Designing a nanobody against UPF0235 protein OCH239_11785

The target is UPF0235 protein OCH239_11785 from Alphaproteobacteria, possibly a single domain of it. The site consists mostly of strands, with adjoining loops and a little helix.

Target sequence: MKPPDLSHLAQPGSTLSLRVTPRASRDAVEETAAGLKVRVTAPPEDGKANAAVQKLLAKALGIAKTRLTLIAGQTSRDKVFRID

Starting nanobody sequence: QVQLQESGGGLVQPGGSLRLSCTASESIILIEYIGWYRQISGKERELVARIETWVDKIDYSDSVKGRFTITRDNTKNTVYLQMNSLKRGDTAVYYCNARWLLFGKEYDIWGQGTQVTVSS

Folding the sequences together gives this model.
Amino acid sequence: MKPPDLSHLAQPGSTLSLRVTPRASRDAVEETAAGLKVRVTAPPEDGKANAAVQKLLAKALGIAKTRLTLIAGQTSRDKVFRID
Amino acid sequence: QVQLQESGGGLVQPGGSLRLSCTASESIILIEYIGWYRQISGKERELVARIETWVDKIDYSDSVKGRFTITRDNTKNTVYLQMNSLKRGDTAVYYCNARWLLFGKEYDIWGQGTQVTVSS
């Protein structure tokens, strides 16, 4: 599945609010008025969902995944990333 | 969109205690700054206590340090203000406030306020 083009959100220093669904049937990202809805097939345990989310976001934003830092919600479906 | 509902205000004697609650309609993990301001009659709103949720930093005004404690429960989307050793000068309307950025836009949301009256 092709991720959507979210490159317009890829400004350094900005933050992205996410609602994450792990163990989904497929990976998906959609932009909503309240932030990003992100689905990943990865399970939530051992940081697997967080790593999958980071990878999927980086593709959608067109940036290196090392520029994405999870700053809130490490163990929550509600997460905030910062673009470095 | 985000709505804040306060509770716990009331009438209390000097030296007494009250606990205020503020429940958010959204996850408080997504809210950058959440806390309490108050408006003493005839004065501007002033900060009482605020959590910077993403870095877990708490700021108190000098007038309440050591007497008031702000805490949160992320699972209930609720922030609490425990007010101990209340003084007549703490009489005010207390407001819950939430602030954050989303897609470059600033959000600054206020509750309706709850009256705290310290009087004998």

Numbering runs sequentially along each chain, without an antibody scheme, and all mutations are in the binder. Every structure and outcome comes from comparing computed models, with nothing measured. The starting design has no reliably modelled binding position.

Problem: How does Phe103Trp, in the binder's CDR3 loop, affect the predicted favourability of binding?

Solution: It goes down. Neither version docks reliably, so contacts cannot explain why the larger ring fares worse. The starting design stays.

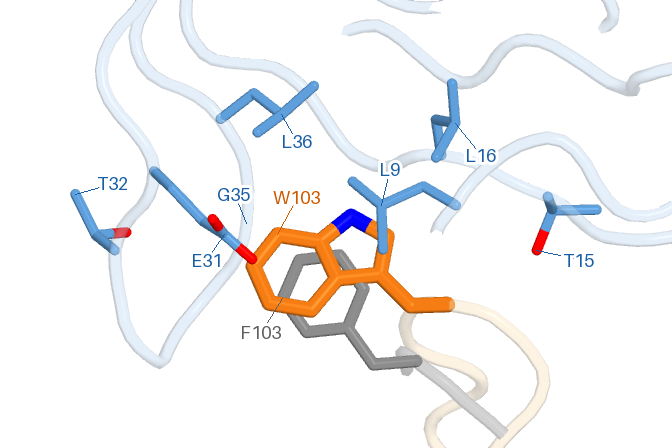
Phe103Trp near target Leu9, Glu31 and Leu36, with the old side chain gray, the new one orange and target residues blue. Throughout, dashed lines are the polar contacts of just the one model drawn; the text counts only contacts that most of the models share.

Problem: If the Phe103Tyr variant were built, would it be expected to beat the starting design?

Solution: Probably not; they would be about even. Adding a hydroxyl to the ring leaves the docking uncertain, and the mutation is set aside.

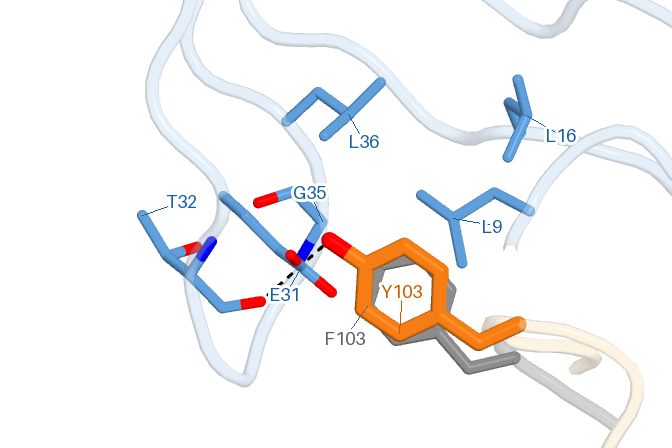
Phe103Tyr near target Leu9, Thr32 and Leu36.

Problem: Would Leu30Met in CDR1, together with Leu102Tyr in CDR3, likely compromise the binder's hold?

Solution: Yes, the predicted hold weakens. With no dependable structure and two simultaneous changes, neither can be singled out. Both are dropped.

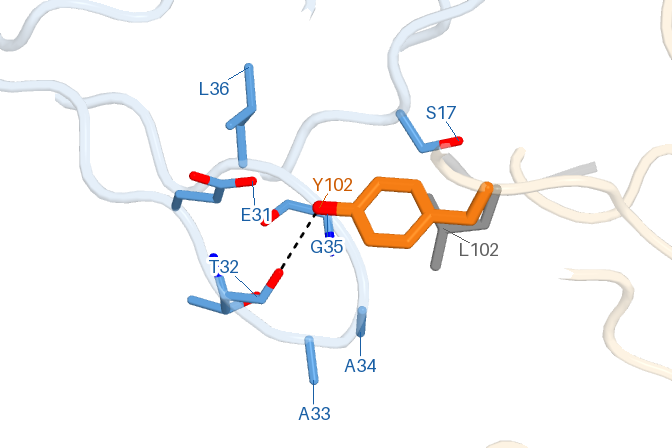
Leu102Tyr near target Ser17, Ala34 and Gly35.

Problem: What does Phe103Thr do to the predicted favourability of binding?

Solution: It lowers it. A small polar side chain replaces the ring, but the docking remains too uncertain to show why that hurts. The starting design stands.

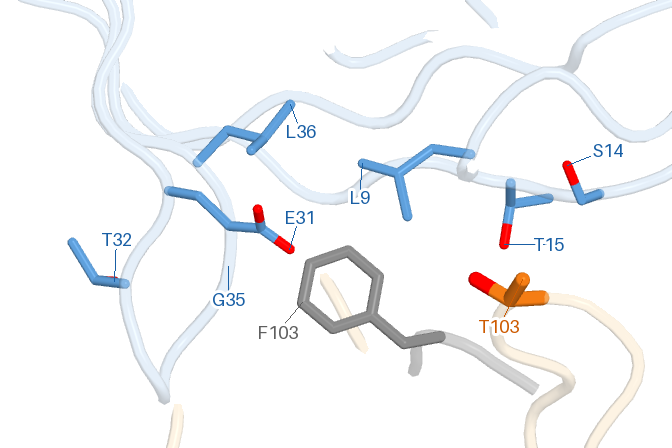
Phe103Thr near target Leu9, Thr15 and Leu36.

Problem: Would a variant with both Leu101Arg and Phe103Tyr, in CDR3, be expected to outbind the starting design?

Solution: Most likely, yes. A well-defined complex now appears. Tyr103 rests against target Leu9, Leu16, Glu31, Gly35 and Leu36, and hydrogen-bonds to the backbone of Thr32, Gly35 and Leu36. The backbone of binder Arg101 bonds to target Thr15.

Tyrosine seems suited to a spot offering both greasy surface and backbone partners. Yet it made no difference alone, and Arg101 is not tested alone, so the credit goes to the pair. This becomes the best design so far.

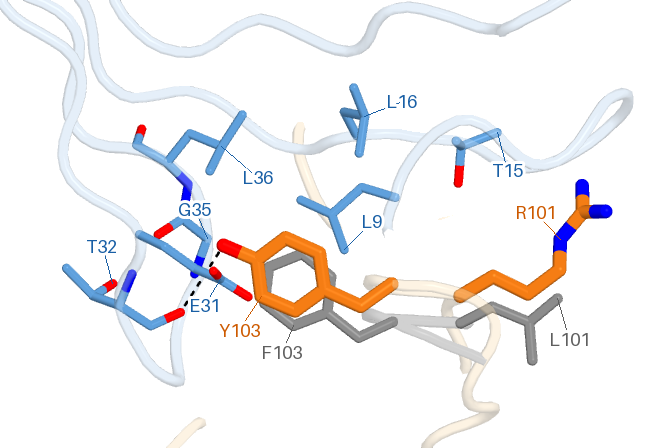
Leu101Arg and Phe103Tyr with target Leu9, Thr15, Thr32 and Leu36.

Problem: Is Ser27Asn, in CDR1, likely to loosen the binder's hold?

Solution: Yes, severely, in the prediction. Ser27 sits against target Asp78 and hydrogen-bonds to it, whereas the asparagine variant has no settled position. The longer amide may not fit the geometry of that bond. Serine stays.

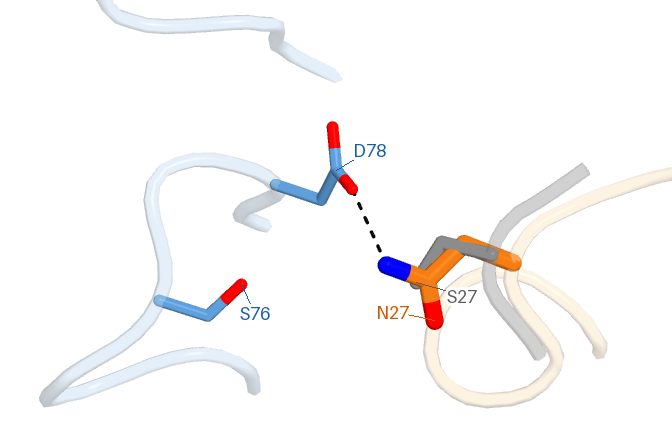
Ser27Asn near target Ser76 and Asp78.

Problem: How does the computed favourability of binding respond to Tyr103Lys?

Solution: It falls sharply, and the docking becomes unreliable. A flexible, charged chain probably cannot reproduce the ring's fit against target Leu9 and Leu36 while also bonding to the backbone nearby. Tyrosine stays.

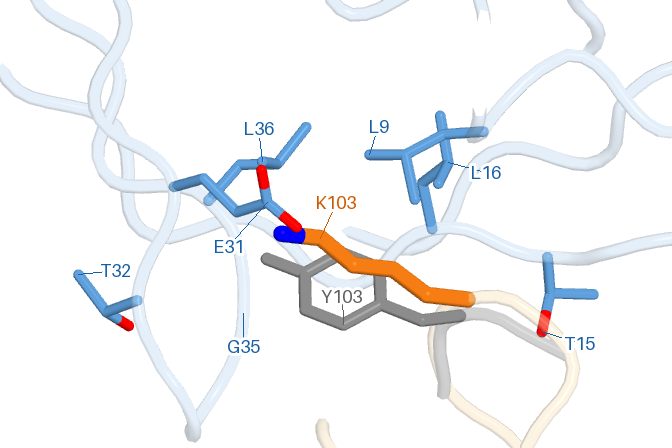
Tyr103Lys laid onto the earlier design's pose, near target Leu9, Glu31 and Leu36.

Problem: Assuming Leu30Phe were built, would this CDR1 variant be predicted to beat the best design so far?

Solution: Most likely, and by a wide margin. Leucine lies against only target Asp78, while phenylalanine also reaches Ser17, Leu18 and Arg19. Binder Glu26 gains a salt bridge to target Arg19, and binder Ile29 settles against target Asp78. The broad ring appears to cover the strands better and help seat the loop. Phe30 is carried forward.

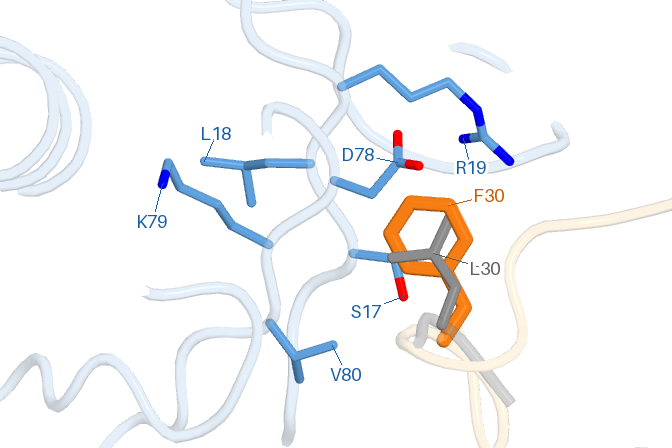
Leu30Phe with target Ser17, Leu18, Arg19 and Asp78.

Problem: Would Trp100Arg, in CDR3, likely compromise the hold on the target?

Solution: Unlikely; the predicted hold tightens. Tryptophan makes no lasting contact, but arginine hydrogen-bonds to target Ser17 and the backbone of Ala34. These bonds apparently outweigh the losses: binder Glu26 and Phe30 let go of target Arg19, and binder Tyr103 leaves target Leu16. Arg100 joins the best design so far.

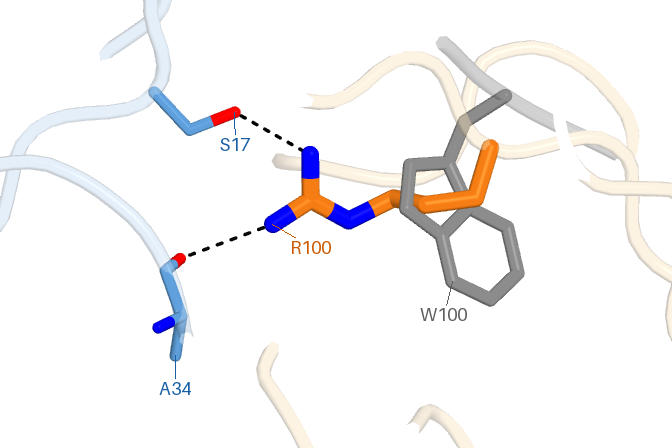
Trp100Arg with target Ser17 and Ala34.

Problem: How do Leu102Ile and Tyr103Arg together affect the predicted favourability of binding?

Solution: It drops steeply. Leu102 normally leans on target Ala34 while Tyr103 lies against Leu9 and Leu36, but this variant finds no dependable position. Losing the ring is a plausible cause, though isoleucine's share is unknown. Neither mutation is kept.

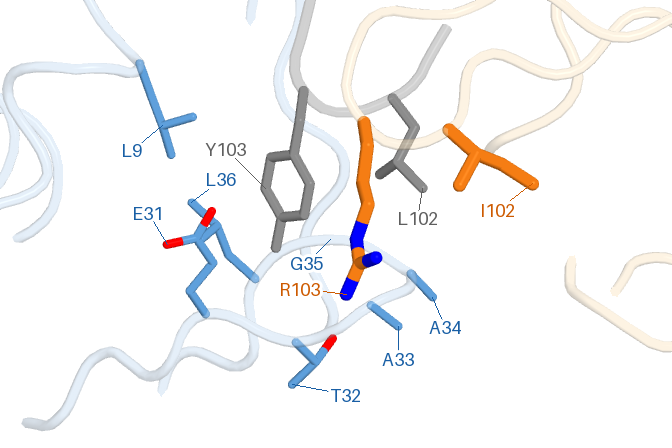
Leu102Ile and Tyr103Arg near target Leu9, Ala34 and Leu36.

Problem: Would a variant with Ser27Lys and Tyr103Asn be expected to outbind the best design so far?

Solution: Probably not; it would fall far short, with no trustworthy docking. Lysine could in principle pair with target Asp78, but it is much longer than the serine bonded there, and asparagine lacks tyrosine's broad face. Either change could be responsible, and both are discarded.

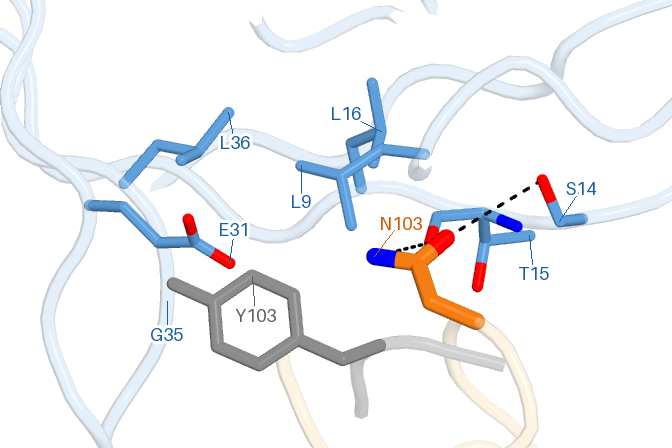
Tyr103Asn near target Leu9, Glu31 and Leu36.

Problem: Is Ser27Lys combined with Tyr103Arg likely to weaken the hold?

Solution: Yes, the predicted hold is far weaker and the docking uncertain. Both new side chains are positive and replace residues touching acidic ones, target Asp78 and Glu31. Opposite charge seems insufficient to replace the original fit. The design is unchanged.

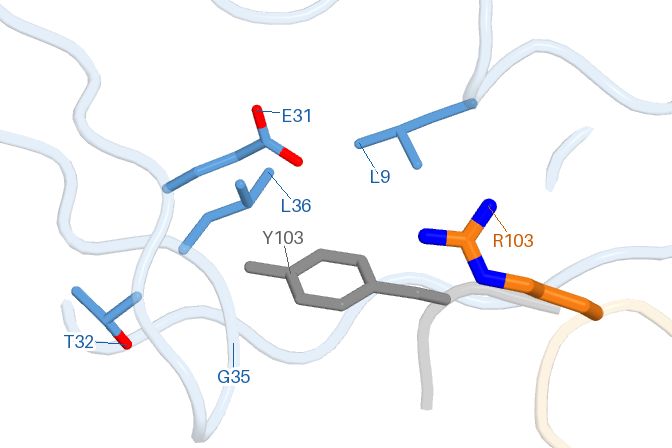
Tyr103Arg laid onto the earlier design's pose, near target Glu31, Thr32 and Leu36.

Problem: What happens to the computed favourability of binding with Phe30Glu?

Solution: It plunges, and no reliable complex forms in the model. Glutamate removes the ring covering target Ser17, Leu18 and Asp78, and its negative charge may repel Asp78. Phenylalanine stays.

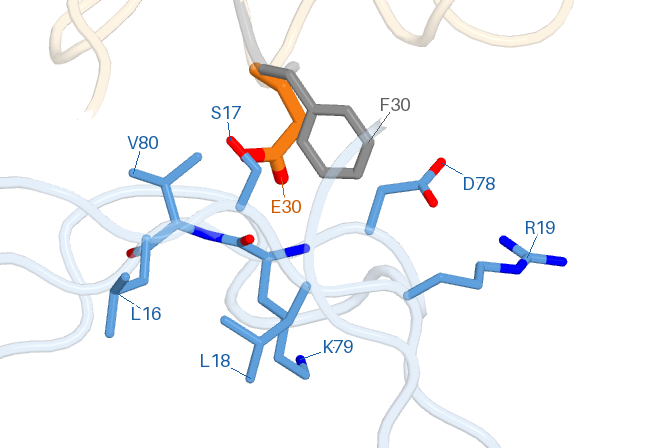
Phe30Glu laid onto the earlier design's pose, near target Ser17, Leu18 and Asp78.

Problem: If Arg101Ser were built, would it be predicted to beat the best design so far?

Solution: Probably not; the two would be about level. Arginine only grazes target Gly13, Thr15 and Ser17, and serine brushes the latter two. This side chain seems to contribute little at this stage. Arg101 remains.

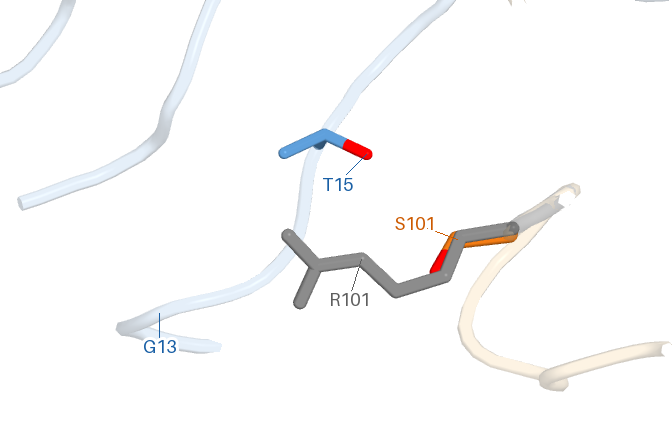
Arg101Ser near target Gly13 and Thr15.

Problem: Would Ile29Val in CDR1, together with Tyr103Gly, likely compromise the hold?

Solution: Yes, the predicted loss is large. Valine keeps isoleucine's contacts with target Ala72 and Asp78. Glycine trades all of tyrosine's contacts for a backbone-to-backbone hydrogen bond with target Thr15. That points to position 103, although this round does not isolate it. Both mutations are dropped.

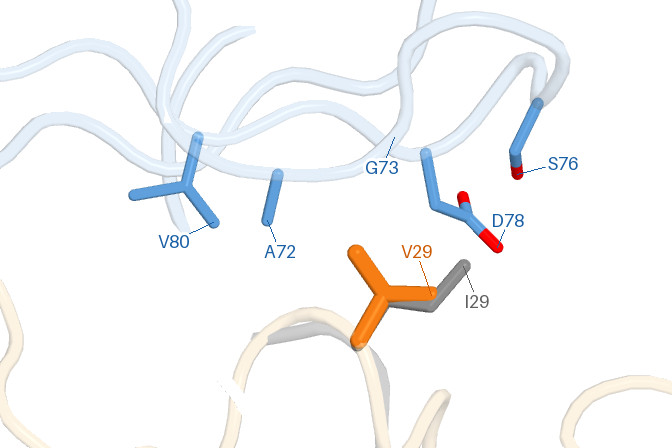
Ile29Val near target Ala72, Asp78 and Val80.

Problem: How is the predicted favourability of binding affected by Arg100Leu?

Solution: It goes down a long way. Leucine's side chain cannot make the hydrogen bonds to target Ser17 and Ala34, and it finds no stable contact. Binder Glu26 regains its salt bridge to target Arg19, which apparently cannot compensate. Arginine stays.

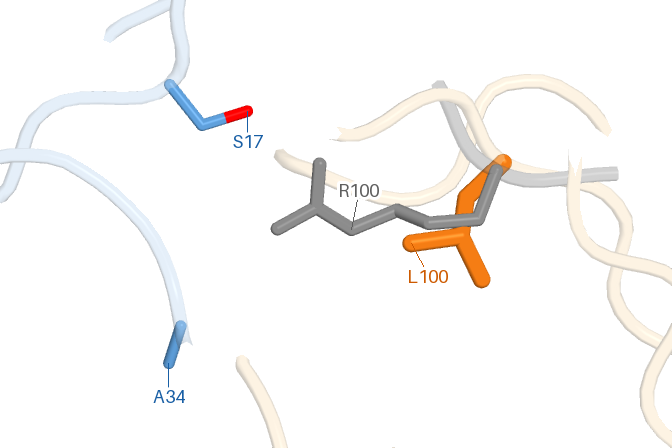
Arg100Leu near target Ser17 and Ala34.

Problem: Would a variant with Glu26Leu in CDR1 and Leu102Tyr be expected to outbind the best design so far?

Solution: Probably not; it would fall short. Either residue at position 26 merely skims target Ala34. Tyr102 exchanges leucine's contact with Ala34 for target Leu16, Ser17 and Gly35, and the backbone of binder Arg101 bonds to target Thr15. However, Tyr103 loses its bonds to target Thr32 and Gly35 and no longer rests on Gly35. The new ring may crowd its neighbour, though Glu26Leu could also contribute. Neither is kept.

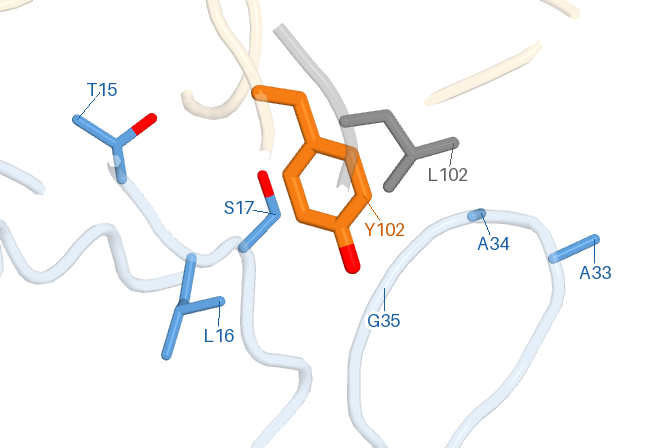
Leu102Tyr near target Leu16, Ser17, Ala34 and Gly35.

The best design overall carries Leu30Phe, Trp100Arg, Leu101Arg and Phe103Tyr. It has a confidently modelled interface and is predicted to bind far better than the start.

Final sequence: QVQLQESGGGLVQPGGSLRLSCTASESIIFIEYIGWYRQISGKERELVARIETWVDKIDYSDSVKGRFTITRDNTKNTVYLQMNSLKRGDTAVYYCNARRRLYGKEYDIWGQGTQVTVSS

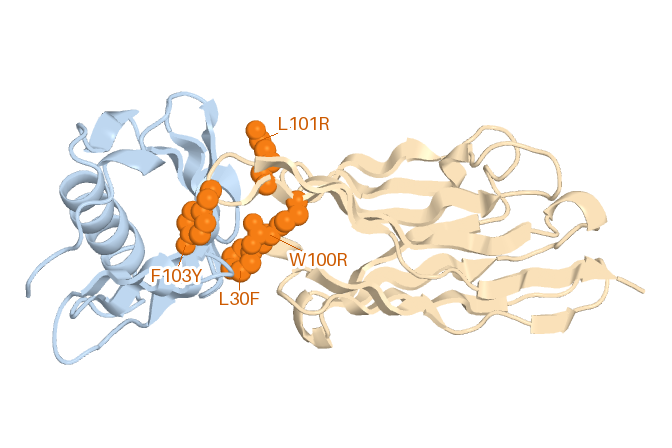
The final complex, with the target pale blue, the binder pale orange and side chains that differ from the start as orange spheres.

In CDR3, the predictions favor tyrosine at 103, packing against target Leu9 and Leu36 and bonding to the backbone of Thr32 and Gly35. At 100 they favor arginine, a long hydrogen-bond donor reaching target Ser17 and Ala34. Leu102 adds a nonpolar contact with target Ala34, while position 101 accepts serine about as well as arginine.

In CDR1, they favor a small hydroxyl at 27 for target Asp78 and an aromatic ring at 30 over target Ser17 and Leu18, with Ile29 against target Ala72 and Asp78. In CDR2, Trp54 lies against target Thr15, Ile71, Ala72 and Val80, though no round tests it.

The predictions argue against replacing Tyr103 with charged or small residues, enlarging Ser27, placing an acid at 30 or putting a nonpolar residue at 100. Tyrosine at 102 is also suspect, although it is only tried alongside other mutations.